The target is a TIGR03667 family PPOX class F420-dependent oxidoreductase from the Terrabacteria group.

Here is its sequence: MFTIDANTDFGARVLRRLRDEQVLWLTVVDRKNAPRSMPVWFLWDGETILIYSQPNQLKIRSIEANPNVDLHFNSDPGGGDVVVLLGQARVAPDAPPAVDNAPFVEKYHEPIAGLGMTPQSFSDSYSTPILVTPTRLWGF

And here is the starting nanobody, numbered sequentially along its chain: QVQLVETGGGLVQPGGSLRLSCTASGFSISLLDMTWYRQAPGKQRELVAVIDDDSEFINYTDSVRGRFTISRDNTKNMVYLQMNSLKPEDTAVYYCNVDLPGSWGQGTQVTVSS

In silico complex, binder last:
Amino acid sequence: MFTIDANTDFGARVLRRLRDEQVLWLTVVDRKNAPRSMPVWFLWDGETILIYSQPNQLKIRSIEANPNVDLHFNSDPGGGDVVVLLGQARVAPDAPPAVDNAPFVEKYHEPIAGLGMTPQSFSDSYSTPILVTPTRLWGF
Amino acid sequence: QVQLVETGGGLVQPGGSLRLSCTASGFSISLLDMTWYRQAPGKQRELVAVIDDDSEFINYTDSVRGRFTISRDNTKNMVYLQMNSLKPEDTAVYYCNVDLPGSWGQGTQVTVSS
């Protein structure tokens, strides 16, 4: 079972970053076996990472063919404070729509407004939930 | 800064054709999926067509398959939607979009009526 050890300085920092930060880089493997990276909003629930995507996008098609993904934060400018999560992604139609996910709306309501959207209109457009189950963590 | 501008809409009779254009500025579309959406009066915005960066993946919603063709010209930073055999149910505002944090354009109105 994968866990993040809150009793180490690194594990505590990883958990804080997952709680507080708003953007991860997601890397998927596309149908040509090439890596493709894009920034995503995400919600950490203590075990998994939830991402809402527009339908029928490269990240969706890629995950359906190859569930292996990387999620990472920006490092600091010198290449420190590195957090990389490897995991398995799936499309999760069982997840609630974004508008019905109160923790997600609370975390992102200002960025959603910054897009000129409401939680409802964001939810209507970003209607494909992706669930990432982390399997490995490394960094420093 | 980042801007998508749709043109080419208009009024057309059933069975007619229109070609929509989308011009991107402030960023390059060369490595990105590009998407056309439409929104009919009183309905939610729906995906119409998607094209990947090198045009090898193309997909359409069922109601337009065989009638609409999405294409792109990366050197001009443009995306197109050729719409043939138009029907009254194709009446909508059409938007192009990229899956990045950003804005939607104003769209272009397509009206199919006698």
């Amino acid at each position: 079972m994968f866990t993040i050890d809150a009793n180490t300085d690194f594990g505590a920092r990883v958990l804080r970053r997952l709680r507080d930060e708003q953007v991860l880089w997601l890397t998927v493997v596309d149908r040509k076996n090439a890596p493709r990276s894009m920034p995503v909003w995400f919600l950490w629930d203590g075990e998994t990472i939830l991402i809402y995507s527009q339908p029928n996008q490269l990240k969706i098609r890629s995950i359906e063919a190859n569930p292996n993904v990387d999620l990472h934060f920006n490092s600091d400018p010198g290449g420190g404070d590195v957090v990389v999560l490897l995991g398995q992604a799936r499309v999760a139609p069982d997840a609630p729509p974004a508008v019905d996910n109160a923790p997600f709306v609370e975390k992102y309501h200002e960025p959603i407004a910054g897009l000129g959207m409401t939680p409802q209109s964001f939810s209507d457009s970003y209607s494909t939930p992706i669930l990432v189950t982390p399997t490995r963590l490394w960094g420093f | 800064q980042v801007q998508l501008v749709e043109t080419g809409g208009g009024l057309v009779q059933p069975g007619g054709s229109l070609r929509l254009s989308c011009t991107a500025s402030g960023f390059s579309i060369s490595l990105l999926d590009m998407t056309w959406y439409r929104q009919a009066p009183g309905k939610q915005r729906e995906l119409v067509a998607v094209i990947d960066d090198d045009s090898e993946f193309i997909n359409y919603t069922d109601s337009v398959r065989g009638r609409f063709t999405i294409s792109r010209d990366n050197t001009k930073n443009m995306v197109y939607l050729q719409m043939n055999s138009l029907k009254p149910e194709d009446t909508a505002v059409y938007y192009c979009n990229v899956d990045l944090p950003g804005s939607w354009g104003q769209g272009t109105q397509v009206t199919v009526s006698s």

Every structure and every change in binding I describe is a computed prediction, not a measurement.

We begin with D54E/F57Y in the binder's CDR2, a variant that shows improved predicted binding. Glu54 keeps the salt bridge that aspartate makes with the target's Lys32, and Tyr57 lies against the target's Arg61 just as phenylalanine does. The longer acid or the added hydroxyl may help, but the partners are unchanged and we can't credit either mutation alone. This design becomes the template, the best sequence so far, on which we build.

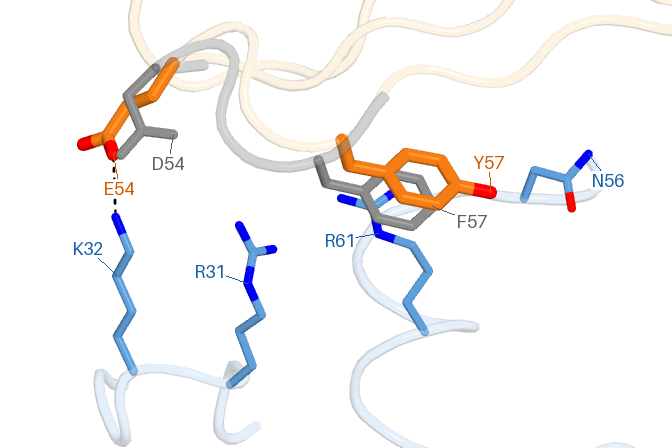
D54E/F57Y is shown with old side chains in gray, new ones in orange, and the target's Arg31, Lys32, Asn56 and Arg61 in blue. These views use one predicted model apiece and draw its polar contacts as dashes; the text goes by what most predictions agree on, which may be fewer bonds.

If we apply Y57T to the template, binding is expected to stay about flat. Threonine still rests on the target's Arg61, while the binder's Val50 and Asn59 gain contact with the target's Asn56. So an aromatic ring seems dispensable in this setting, perhaps because the neighbours compensate. We keep Tyr57.

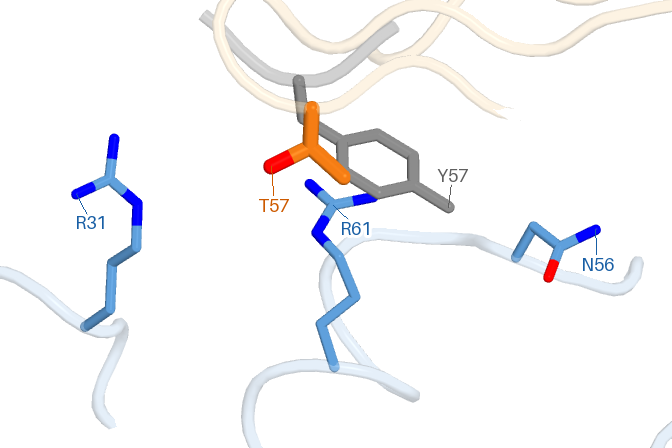
Y57T is shown with the target's Arg31, Asn56 and Arg61.

D52V/P101A is likely a large setback. In the template, Asp52 of CDR2 forms a salt bridge with the target's Arg31, and Pro101 of CDR3 grazes the target's Trp41 and Leu115. The variant can't be placed reliably on the target, so we have no new contacts to read. Losing the charge, the proline's rigidity or both could be responsible, and we take neither mutation forward.

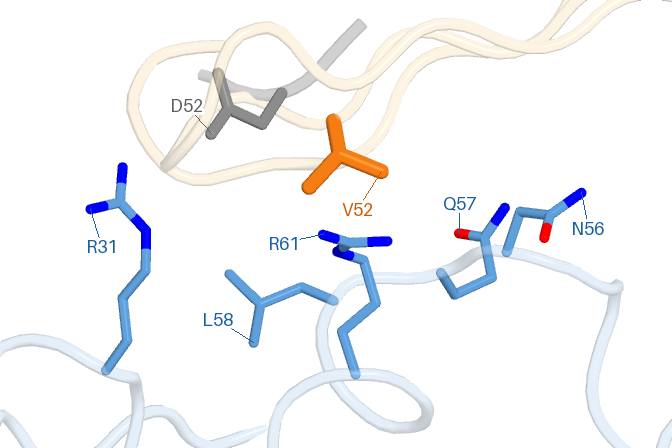
D52V appears with the target's Arg31, Asn56, Gln57, Leu58 and Arg61.

The N59H variant, in CDR2, shows stronger modelled binding. Asparagine only brushes the target's Asn56, whereas histidine settles against it. The flat, polar ring plausibly offers that amide a broader surface, enough to outweigh the binder's Leu100 easing off the target's Pro39. His59 joins the template.

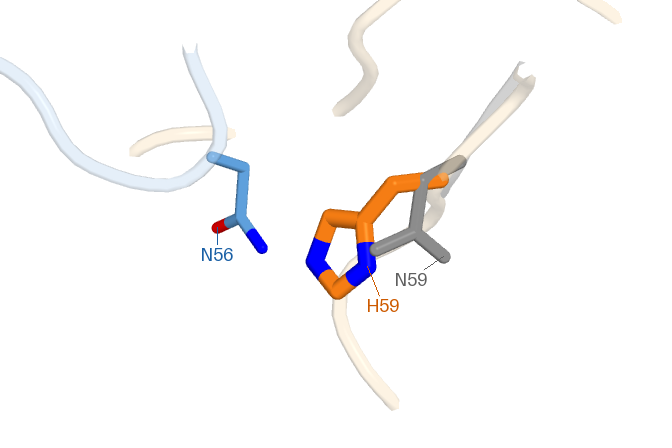
N59H is shown beside the target's Asn56.

If we make D99T in CDR3, predicted binding goes down sharply. Asp99 sits against the target's Gln54 and Gln57 and forms a salt bridge with its Lys59. Threonine still touches Gln57 and hydrogen bonds to it, but gives up the other partners. I infer that a neutral hydroxyl is a poor substitute for a carboxylate beside that lysine. Asp99 stays.

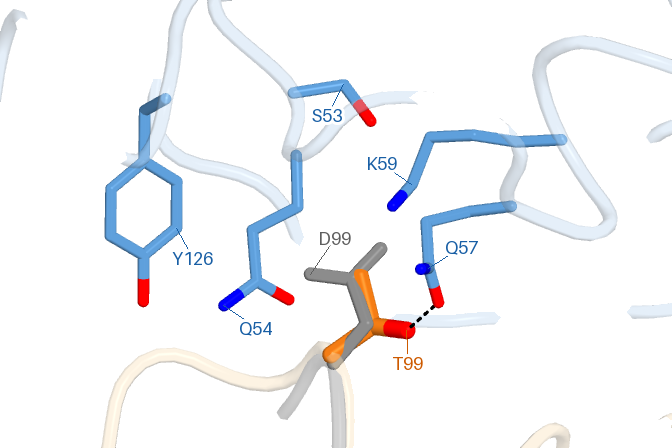
D99T is drawn with the target's Ser53, Gln54, Gln57, Lys59 and Tyr126.

Y57D/H59N is likely a major step back. In the current template, Tyr57 hydrogen bonds to the target's Asn56 and leans on its Arg61, while His59 also lies against Asn56. With both rings gone, no trustworthy binding arrangement emerges. Reverting His59 undoes an earlier gain, so we can't assign the whole loss to the aspartate. The template stands.

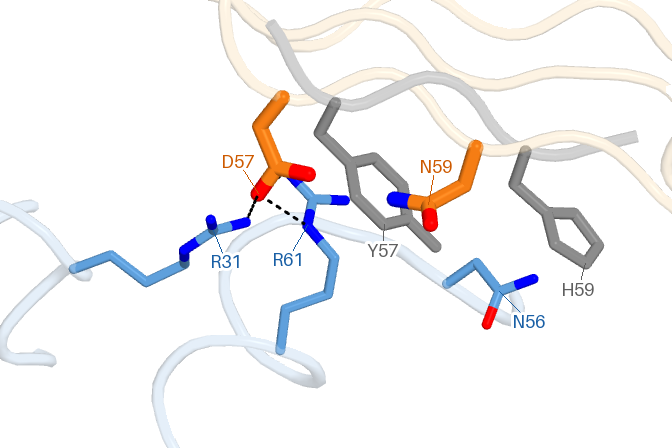
Y57D/H59N appears with the target's Arg31, Asn56 and Arg61.

The E56V variant, again in CDR2, shows essentially unchanged predicted binding. Glu56 forms salt bridges with the target's Arg31 and Lys32, and valine hardly reaches Arg31. Meanwhile the binder's Glu54 picks up Arg31, and the binder's Asp53 loses its bridge to the target's Arg36. This acidic loop seems able to redistribute its charge pairs. With nothing gained, we retain Glu56.

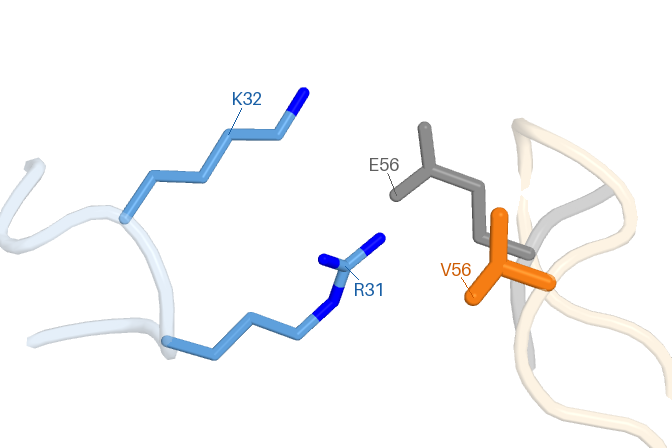
E56V is shown with the target's Arg31 and Lys32.

If we introduce L100V/G102F into CDR3, computed binding goes up. Leu100 only skims the target's Pro39, but the shorter valine fits against it and makes a backbone hydrogen bond to the target's Tyr126. Phe102, like the glycine before it, has only glancing contact with the target's Leu115, and it also brushes Tyr126.

Nearby, the backbone of the binder's Val98 now hydrogen bonds to the target's Gln54, and the binder's Asp99 bonds to the target's Ser53 and the backbone of Gln54. That suggests the whole loop seats better, though we can't say which mutation does it. Both enter the template.

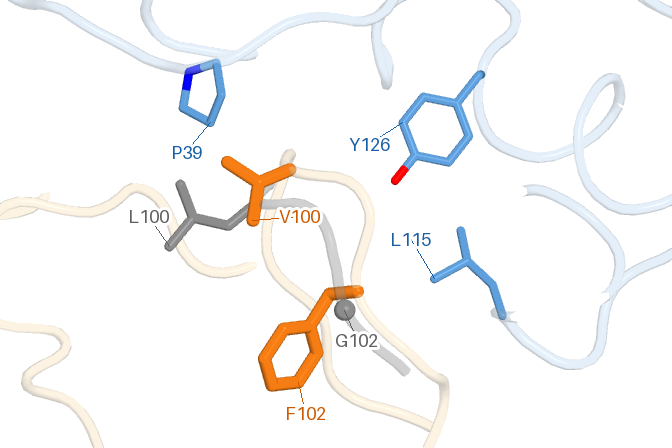
L100V/G102F is drawn with the target's Pro39, Leu115 and Tyr126.

Y57I is likely a setback. Isoleucine keeps the contact with the target's Arg61 and also reaches its Arg31, while the binder's His59 gains a hydrogen bond to the target's Asn56. The contacts, then, don't explain the loss. Since threonine is tolerated in an earlier template, a hydroxyl may suit this polar patch better than pure hydrocarbon. We stay with tyrosine.

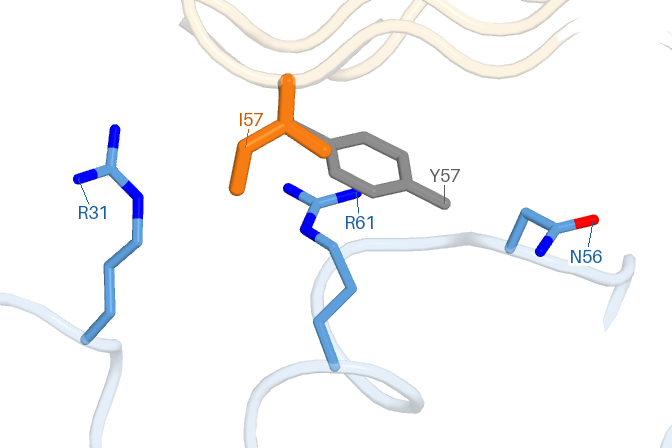
Y57I appears with the target's Arg31, Asn56 and Arg61.

The Y57R/F102S variant shows greatly reduced predicted binding. The binder's Arg57 leaves the target's Arg61 and lies against its Arg31, bringing like charges together. In CDR3, Ser102 still grazes the target's Leu115 but no longer its Tyr126, and Asp99 loses its hydrogen bond to the backbone of the target's Gln54. Repulsion and a looser loop are both plausible causes, and we discard the pair.

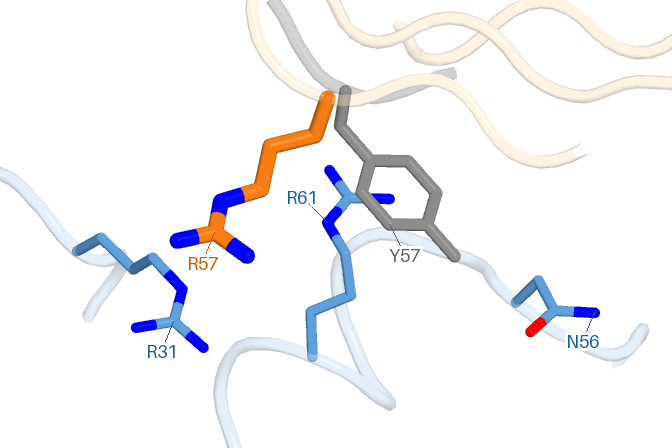
Y57R is shown with the target's Arg31, Asn56 and Arg61.

If we apply Y57E/H59N, binding is predicted to fall steeply. Glutamate preserves the contact with the target's Arg61 and adds a salt bridge to its Arg31, but the binder's Asn59 has no lasting partner where histidine meets the target's Asn56. A complementary charge evidently isn't enough to carry this design. Both acids tried at binder position 57 come with H59N, so their own effect remains uncertain. The template is unchanged.

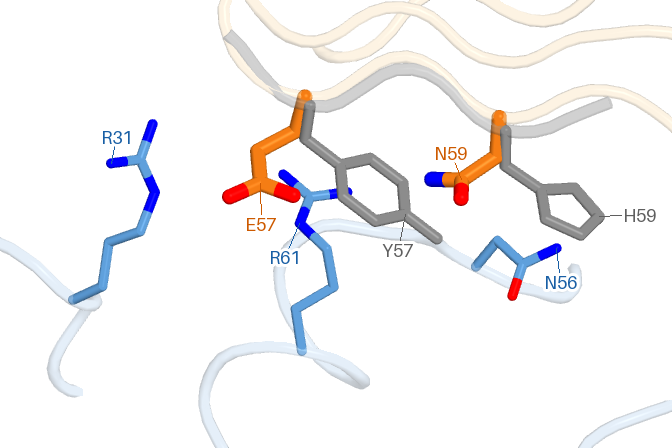
Y57E/H59N is drawn with the target's Arg31, Asn56 and Arg61.

D99R is likely a severe setback. By now the binder's Asp99 engages the target's Ser53, Gln54, Gln57 and Lys59, and with arginine there the nanobody finds no dependable placement. A long, positive side chain probably crowds this site and repels the lysine. Together with D99T, this argues for the aspartate, which we keep.

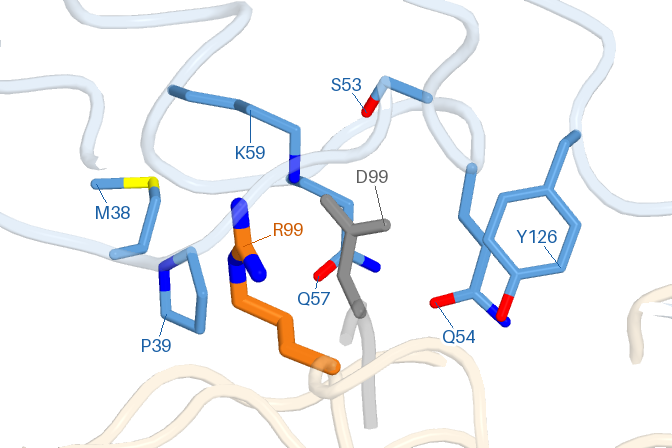
D99R appears with the target's Met38, Pro39, Ser53, Gln54, Gln57, Lys59 and Tyr126.

The D33Y variant, in CDR1, shows improved modelled binding. Asp33 touches the target's Gln57 and Leu58, hydrogen bonds to that leucine's backbone, and forms a salt bridge with the target's Arg61. Tyrosine gives up the backbone bond and the charge pair, but lies across Gln57, Leu58 and Arg61 and hydrogen bonds to the arginine. Broad contact from a ring with a polar tip seems worth more here than the salt bridge. Tyr33 goes into the template.

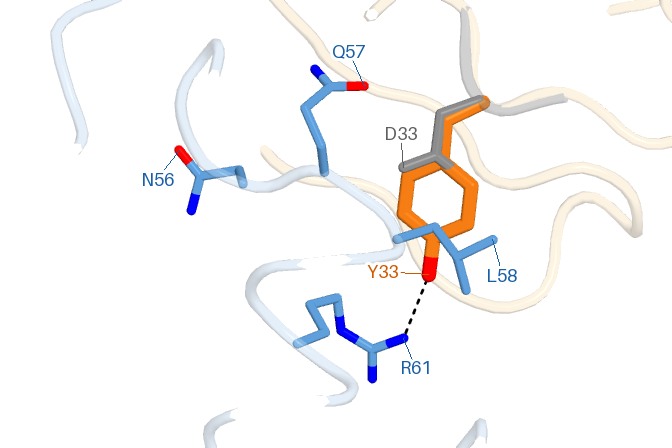
D33Y is shown with the target's Asn56, Gln57, Leu58 and Arg61.

If we make Y33F/D99Q, expected binding drops a long way. Phe33 covers the same target residues, plus Asn56, but loses the hydrogen bond to Arg61. Gln99 retains hydrogen bonds to the target's Ser53 and Gln54 and reaches its Tyr126, yet lets go of its Gln57 and Lys59.

Elsewhere, the binder's Phe102 presses closer to the target's Leu115 and Tyr126. But the binder's Tyr37 and Val98 lose their bonds to the target's Gln54, and its framework Leu47 leaves the target's Pro55. Losing the charge at position 99 would fit our earlier results, although the missing hydroxyl may contribute too. We adopt neither mutation.

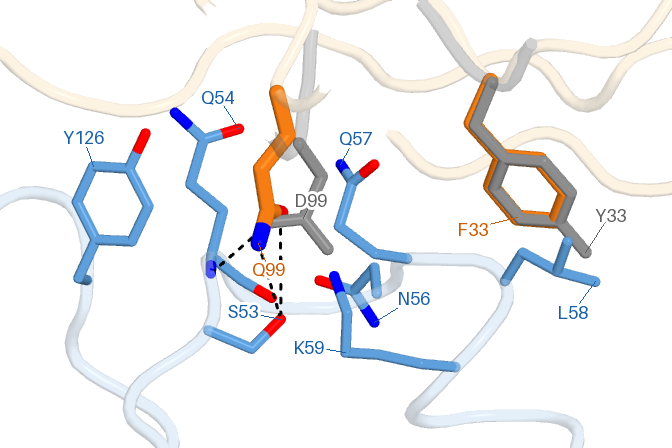
Y33F/D99Q is drawn with the target's Ser53, Gln54, Asn56, Gln57, Leu58, Lys59 and Tyr126.

T35Y, in CDR1, is likely a large setback. Thr35 hydrogen bonds to the target's Gln57, whereas tyrosine lies against that glutamine and bonds to the backbone of the target's Leu58. The whole nanobody shifts. Its Tyr37 gains hydrogen bonds to the target's Gln57 and Pro55 backbone, and its Arg45 meets the target's Ser125, but its Tyr33 pulls away from the target's Gln57 and Arg61. The extra bulk probably displaces better contacts than it creates, so Thr35 stays.

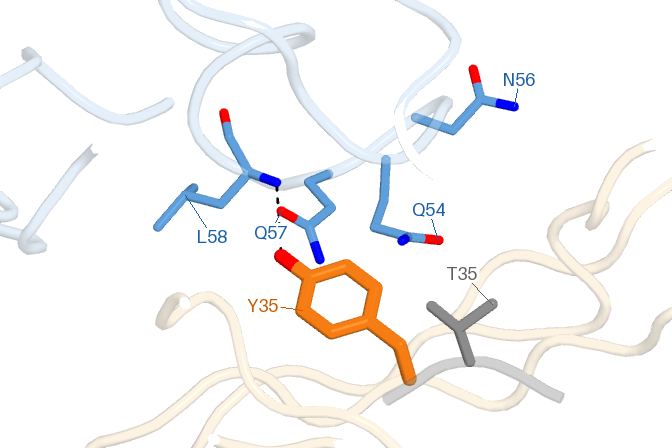
T35Y appears with the target's Gln54, Asn56, Gln57 and Leu58.

The best design overall is therefore the template carrying D33Y/D54E/F57Y/N59H/L100V/G102F. It is predicted to bind far better than the starting nanobody, and its interface is modelled with confidence.

Here is its sequence: QVQLVETGGGLVQPGGSLRLSCTASGFSISLLYMTWYRQAPGKQRELVAVIDDESEYIHYTDSVRGRFTISRDNTKNMVYLQMNSLKPEDTAVYYCNVDVPFSWGQGTQVTVSS

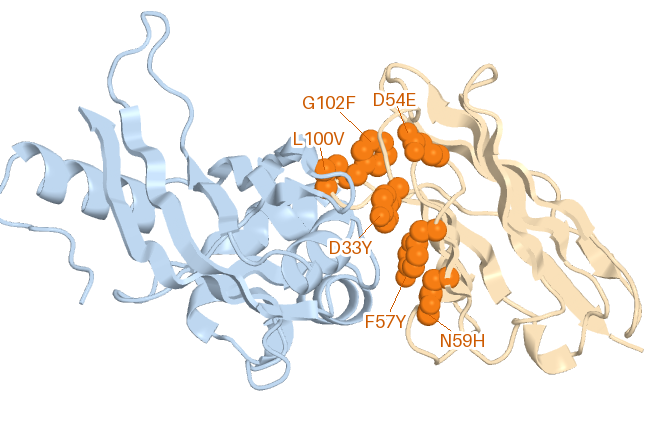
The final complex shows the target in pale blue and the binder in pale orange, with side chains that differ from the start as orange spheres.

So what does this target want? The predictions favor a binder that grips the target's largely polar stretch from Ser53 to Arg61. In CDR3, that means aspartate at 99, pairing with the target's Lys59 amid a web of hydrogen bonds. Val100 and Phe102 are favored as a pair, flanking Pro101, which rests on the target's Trp41. In CDR1, they favor tyrosine at 33 for broad contact and hydrogen bonding, beside a small, polar threonine at 35.

In CDR2, they favor histidine at 59 against the target's Asn56, and an uncharged, hydroxyl-bearing residue at 57. The acids in that loop complement the target's Lys32 and Arg36, though the binder's Glu56 is replaceable. Framework residues Tyr37, Gln44, Leu47 and Trp104 also touch the target, but remain untested.

The predictions argue against replacing the binder's Asp99, adding bulk at 35 or putting isoleucine at 57. Less certainly, because the mutations come in pairs, they disfavor either charge at 57 and the joint loss of Asp52 and Pro101. Throughout, a new contact alone is no guarantee of a predicted gain, so check what each mutation does to its neighbours.